The target is a carboxypeptidase regulatory-like domain-containing protein from the bacterial candidate phyla.

Target sequence: MTAKWARALAFCIAGLALASTATAEHEVFYRYVVLGYVKDVKGTPLRGVTVEVIREKTGFSYLAETDGEGFYVIVSRLGDESAGERLRVKAESQSTTIVARFDPQNHALERGTRLDFLGKKAVERPTWFASTLKRFLAR

Starting minibinder sequence: SLLEALEDFYKKLIKEDFKKKSDEELFKIFEEHAKDLSEKDKRILLQFFDFVLLAKEANSEGKLEAFYEQWKRRIEQ

Folding the sequences together gives this model.
Amino acid sequence: MTAKWARALAFCIAGLALASTATAEHEVFYRYVVLGYVKDVKGTPLRGVTVEVIREKTGFSYLAETDGEGFYVIVSRLGDESAGERLRVKAESQSTTIVARFDPQNHALERGTRLDFLGKKAVERPTWFASTLKRFLAR
Amino acid sequence: SLLEALEDFYKKLIKEDFKKKSDEELFKIFEEHAKDLSEKDKRILLQFFDFVLLAKEANSEGKLEAFYEQWKRRIEQ
Repeated sequence: MTAKWARALAFCIAGLALASTATAEHEVFYRYVVLGYVKDVKGTPLRGVTVEVIREKTGFSYLAETDGEGFYVIVSRLGDESAGERLRVKAESQSTTIVARFDPQNHALERGTRLDFLGKKAVERPTWFASTLKRFLAR
Repeated sequence: SLLEALEDFYKKLIKEDFKKKSDEELFKIFEEHAKDLSEKDKRILLQFFDFVLLAKEANSEGKLEAFYEQWKRRIEQ
């Protein structure tokens, strides 16, 4: 009786398709999105700019290009254990460091921030993240 | 090659209508196309996979195509 329970638990952990839901949830809940606009000093959108997010802990790099409105979206792979990690974000000759702030126990909300490069300044706008992402996904 | 894996993965996602698949099912498709890649190339394809999930959230084949074209250009350079 106890051996059947132990084998059932091990079998469920060992990679049943349903056991893979934790992996899919982990990938979904463990992404951290960095998005925003890249514009020059006159406010003109900069198209085709490569934006790079680098996890300082690992050196792993994530890239995207800005579109015709100067908008970019980068998806980095940060899990629950990565809350508070430092991320270096580069666009053209600019670089800034941000912190991946999120509640690692909240698996209902998108994780990320908005970071705009406006001329010579990098401006983080975390409270605008969710609405900016929603608008991007809808268009 | 990484480019071939990307193209085959994208084609499979379109053929099987990725929008109607669970995240788990999409990850299985990813693994099938990543299995013979180097560790470096698997990480690059995994980054594209994250955009596949975003395009599914948007319910948008058009966004998937745009992400695919962006990644194709990057890999080709």

All structures and binding outcomes here are computer predictions, not measurements.

What does Q47R+L54Y, both in the binder's third helix, do to the starting design?

Result: The pair is predicted to be severely damaging, and the start remains the parent sequence. Binder Gln47 hydrogen-bonds to the backbone of target Ser61 and rests against Tyr62, while binder Leu54 meets target Leu137. The variant has no reliable binding position. Two larger side chains may crowd the interface, but neither can be blamed individually.

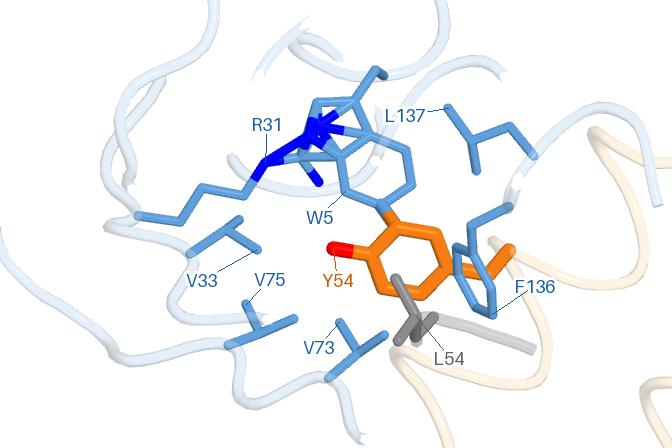
L54Y near target Val73, Val75, Phe136 and Leu137, with the old side chain gray, the new one orange and target residues blue. In every panel, a dashed line is a polar contact in that particular model; some don't hold up in repeat predictions, and the text doesn't count them.

How does L53Y, in the same helix, fare?

Result: It is expected to hurt badly and is dropped. Binder Leu53 only grazes target Arg31, yet with tyrosine the complex cannot be modelled with confidence. The ring may be too bulky for this edge of the site.

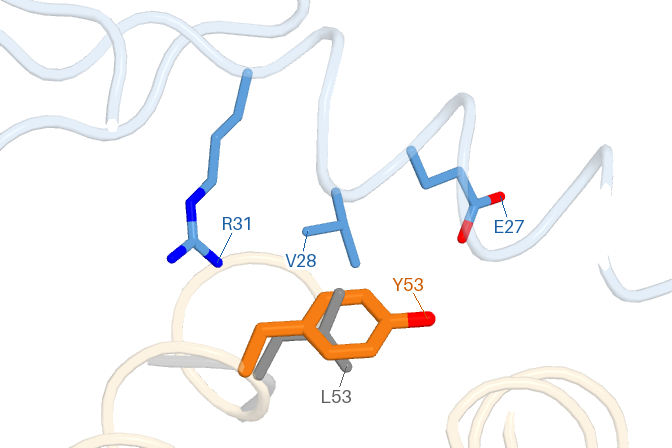
L53Y, overlaid on the earlier pose, near target Glu27, Val28 and Arg31.

What happens with R43Q, early in the third helix?

Result: This substitution is predicted to be advantageous and enters the parent sequence. Both arginine and glutamine lie against target Phe60. The binder shifts, and its Glu57 loses contact with target Leu137. A shorter, neutral side chain may suit the aromatic neighbour, though the contacts show no obvious gain.

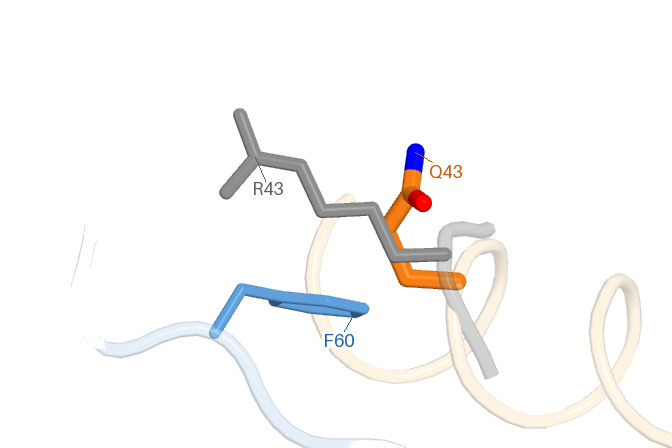
R43Q beside target Phe60.

Does K28L, in the second helix, make a difference?

Result: It is expected to hurt, so Lys28 stays. The binder's position changes, but neither side chain touches the target consistently, leaving the loss unexplained.

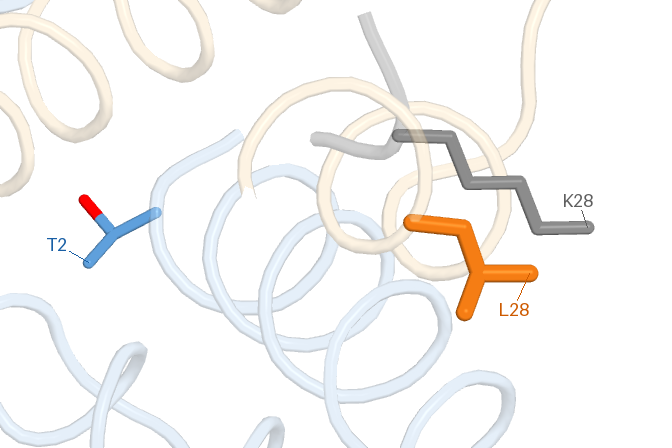
K28L near target Thr2.

What comes of adding a hydroxyl in the fourth helix with F67Y?

Result: Heavy damage is predicted, and the parent sequence is kept. Binder Phe67 nestles against target Val73 and Phe136, whereas tyrosine only brushes Phe136. The binder moves, and its Glu57 regains target Leu137. This nonpolar patch probably has little room, or no partner, for a hydroxyl.

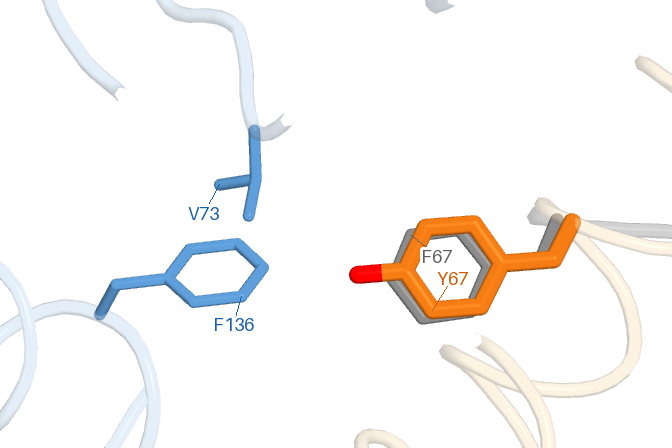
F67Y with target Val73 and Phe136.

How does the third helix respond to D50N?

Result: The substitution is expected to hurt greatly and is discarded. Binder Asp50 touches target Val75 and forms a salt bridge with Arg77. With asparagine, no dependable bound arrangement emerges. The two side chains are nearly the same size, so the negative charge is probably what matters.

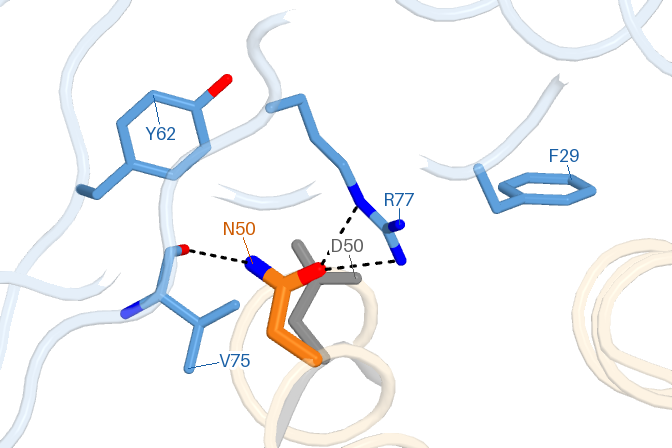
D50N among target Phe29, Tyr62, Val75 and Arg77.

What about reversing a charge in the second helix with K28E?

Result: This is predicted to be strongly damaging, more so than leucine, and Lys28 is retained. Again the binder shifts, with no persistent target contact from either residue. Neutralizing and then reversing the charge suggests that a positive residue is useful here, but the contacts do not show why.

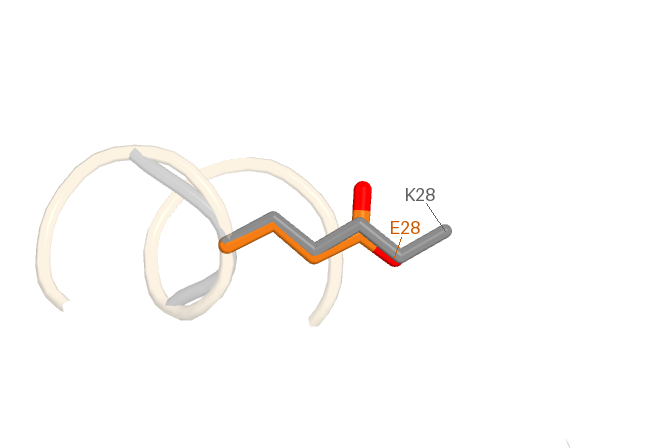
K28E, with the old binder overlaid on the new pose and no target residue close enough to draw.

What is the effect of E31F, further along that helix?

Result: It is expected to hurt severely and is set aside. Binder Glu31 has no lasting partner on the target, yet phenylalanine leaves the binder's placement uncertain. No lost contact accounts for this.

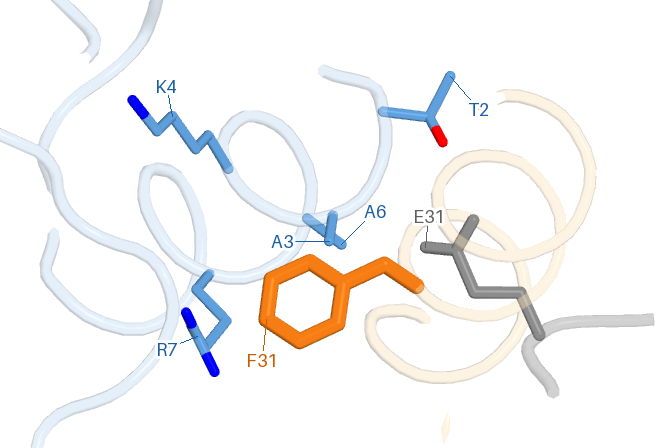
E31F, overlaid on the earlier pose, near target Thr2, Ala3, Lys4, Ala6 and Arg7.

How does L53K+K63Q, spanning the third and fourth helices, compare with the parent sequence?

Result: The combination is predicted to be damaging and is not adopted. Binder Leu53 has no regular contact in the parent sequence. In the shifted complex, Lys53 gains a salt bridge and a backbone hydrogen bond with target Glu25, but sits near the like-charged Arg77.

Binder Gln63 still touches target Phe136 but lacks the hydrogen bonds Lys63 made to the backbones of Phe136 and Arg139. Repulsion, lost bonds or both could outweigh the new salt bridge.

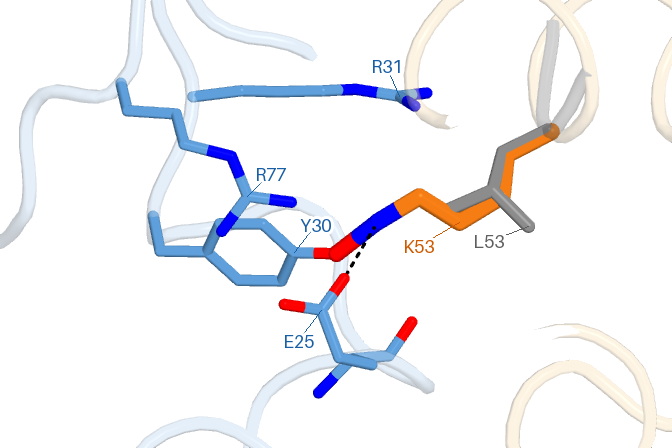
L53K, with the old binder overlaid on the new pose, near target Glu25, Tyr30, Arg31 and Arg77.

Where does E24L, in the second helix, lead?

Result: A large loss in binding is predicted, so the parent sequence stands. Binder Glu24 has no sustained target contact, and leucine only skims target Cys12 and Phe29. The binder moves, bringing its Glu57 and Lys63 against target Leu137. These added contacts do not explain the decline.

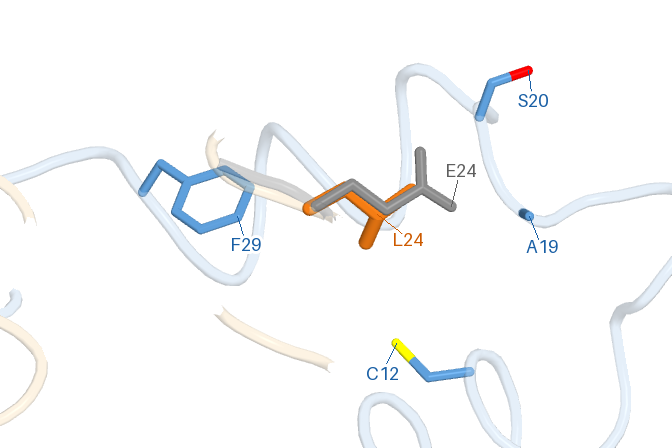
E24L, with the old binder overlaid on the new pose, near target Cys12, Ala19, Ser20 and Phe29.

What follows from exchanging one ring for another in the third helix with F51H?

Result: It is expected to help, and it joins R43Q in the parent sequence. Binder Phe51 lies against target Val73 and Val75. After a shift, histidine sits against Ile74 and Val75 and hydrogen-bonds to the backbone of Val73. The likely benefit is a ring that covers the strand's surface while also satisfying a polar backbone group.

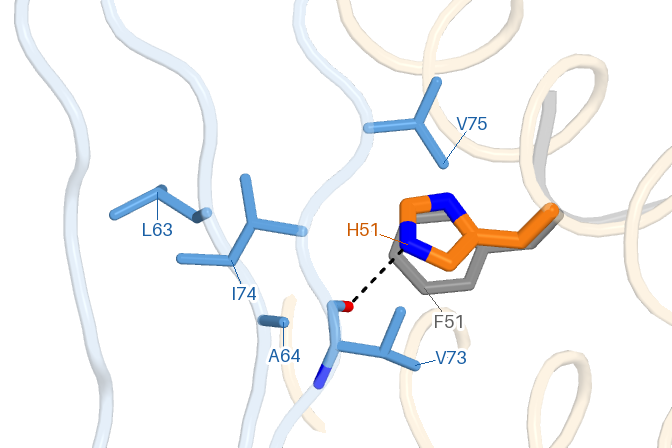
F51H with target Leu63, Ala64, Val73, Ile74 and Val75.

How does E24K, a charge reversal in the second helix, turn out?

Result: It is predicted to be tolerated, with essentially no change, and is not carried forward. Neither residue engages the target steadily, although the binder shifts and its Glu57 reaches target Leu137. Given the leucine trial, polarity may matter more here than the sign of the charge.

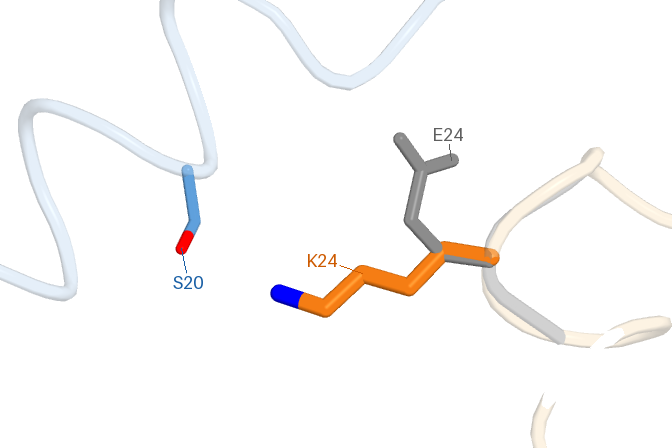
E24K, with the old binder overlaid on the new pose, near target Ser20.

What does L6N+H51D, in the first and third helices, bring?

Result: The pair is expected to hurt badly and is rejected. Binder position 6 has no consistent target contact either way. Asp51 loses the histidine's hydrogen bond to target Val73 and its contacts with Ile74 and Val75. As the binder moves, its Leu54 leaves target Val73 and Val75, and its Phe67 leaves Val73.

A short, charged side chain probably suits this nonpolar surface poorly. However, L6N could also disturb the binder's fold, and the effects cannot be separated.

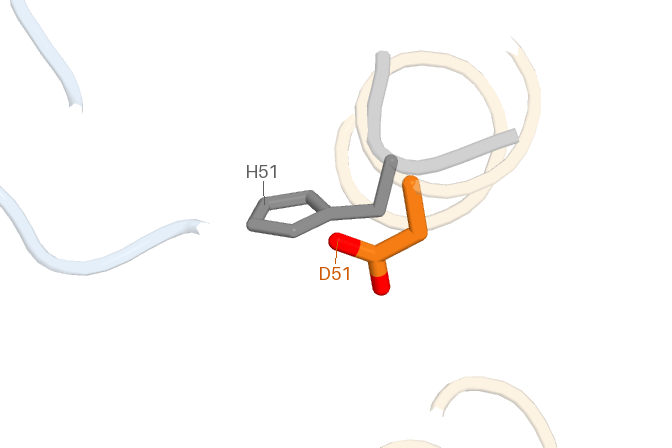
H51D, with the old binder overlaid on the new pose and no target residue close enough to draw.

What happens when A58L enlarges a side chain late in the third helix?

Result: Severe damage is predicted, and Ala58 stays. This binder alanine sits against target Leu137, while the leucine variant finds no convincing way to dock. The space probably fits only a small residue.

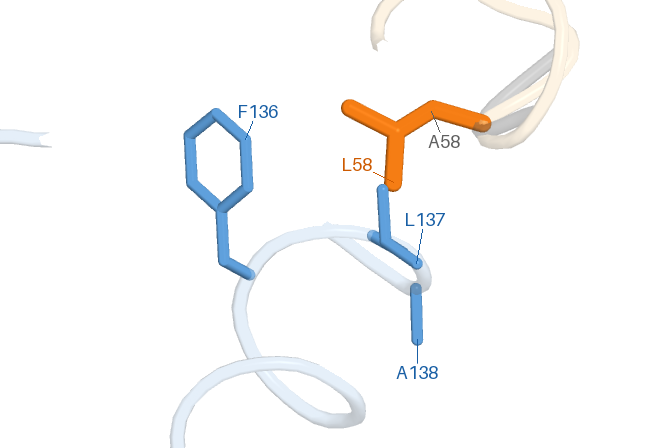
A58L, overlaid on the earlier pose, beside target Phe136, Leu137 and Ala138.

How does K40E+R74L, in the third and fourth helices, perform?

Result: The pair is predicted to be advantageous, and both substitutions enter the parent sequence. Binder Lys40 has no stable target contact, and Glu40 merely grazes target Trp5. Binder Arg74 touches target Leu63, whereas Leu74 reaches Thr50, Leu63 and Ala64.

The binder shifts, adding contacts from its Glu57, Trp71 and Arg73 to target Leu137, Leu63 and Glu65, respectively. Its His51 slips off target Ile74 and Val75. Broader nonpolar contact is a plausible reason for the gain, but neither substitution is tested alone.

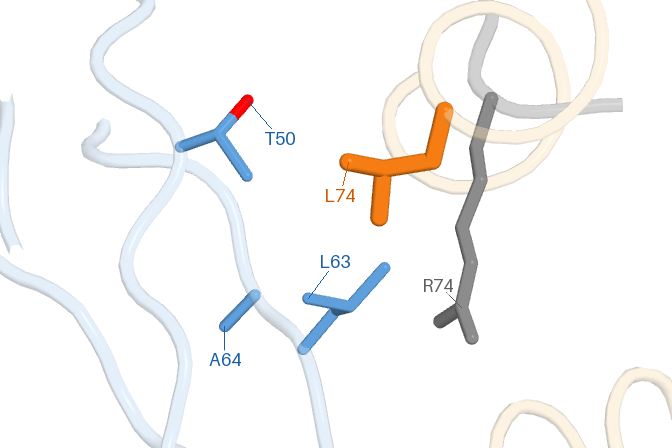
R74L with target Thr50, Leu63 and Ala64.

What does Q47E, an amide-to-acid change in the third helix, do?

Result: It is expected to hurt greatly, so Gln47 stays. This binder glutamine hydrogen-bonds to the backbones of target Ser61 and Leu63, while glutamate keeps only the contact with Tyr62. Binder His51 regains target Val75, but binder Trp71 loses Leu63, and binder Leu74 loses Thr50 and Ala64. Glutamate's side chain cannot donate hydrogen bonds, which probably removes an anchor on the strand.

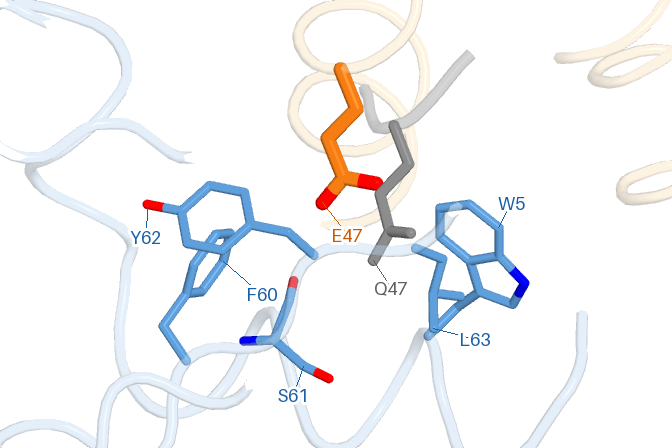
Q47E among target Trp5, Phe60, Ser61, Tyr62 and Leu63.

The best design overall carries K40E+R43Q+F51H+R74L. It is predicted to bind far better than the start, with a confidently modelled interface.

Final sequence: SLLEALEDFYKKLIKEDFKKKSDEELFKIFEEHAKDLSEEDKQILLQFFDHVLLAKEANSEGKLEAFYEQWKRLIEQ

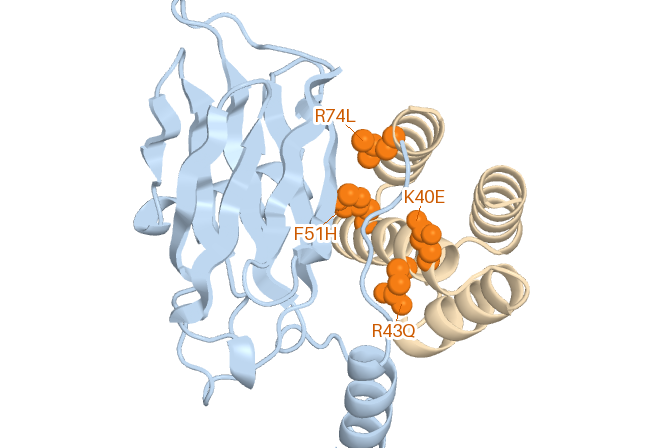
The final complex, with the target pale blue, the binder pale orange and side chains that differ from the start as orange spheres.

The predictions favor a binder whose third and fourth helices cover the target's strands and its Phe136 and Leu137, secured by a few precise polar contacts. They favor an acid at binder position 50 for target Arg77, glutamine at 47 for the Ser61 and Leu63 backbones, and histidine at 51 for the Val73 backbone. Glutamine is preferred to arginine at 43, beside target Phe60.

For nonpolar contact, they favor binder Phe67 against target Val73 and Phe136, and a small residue at 58 against Leu137. With less direct evidence, since these positions change only in pairs, they also support Leu54 on target Val73 and Val75, Leu74 (together with Glu40) on Thr50, Leu63 and Ala64, and Lys63 bonding to the Phe136 and Arg139 backbones.

They disfavor extra bulk at binder positions 53 and 58, a hydroxyl on the ring at 67, loss of charge at 50, and an acid at 47 or probably at 51. Even without steady target contact, the second helix is predicted to do better with Lys28 retained and without the hydrophobic residues tried at 24 and 31.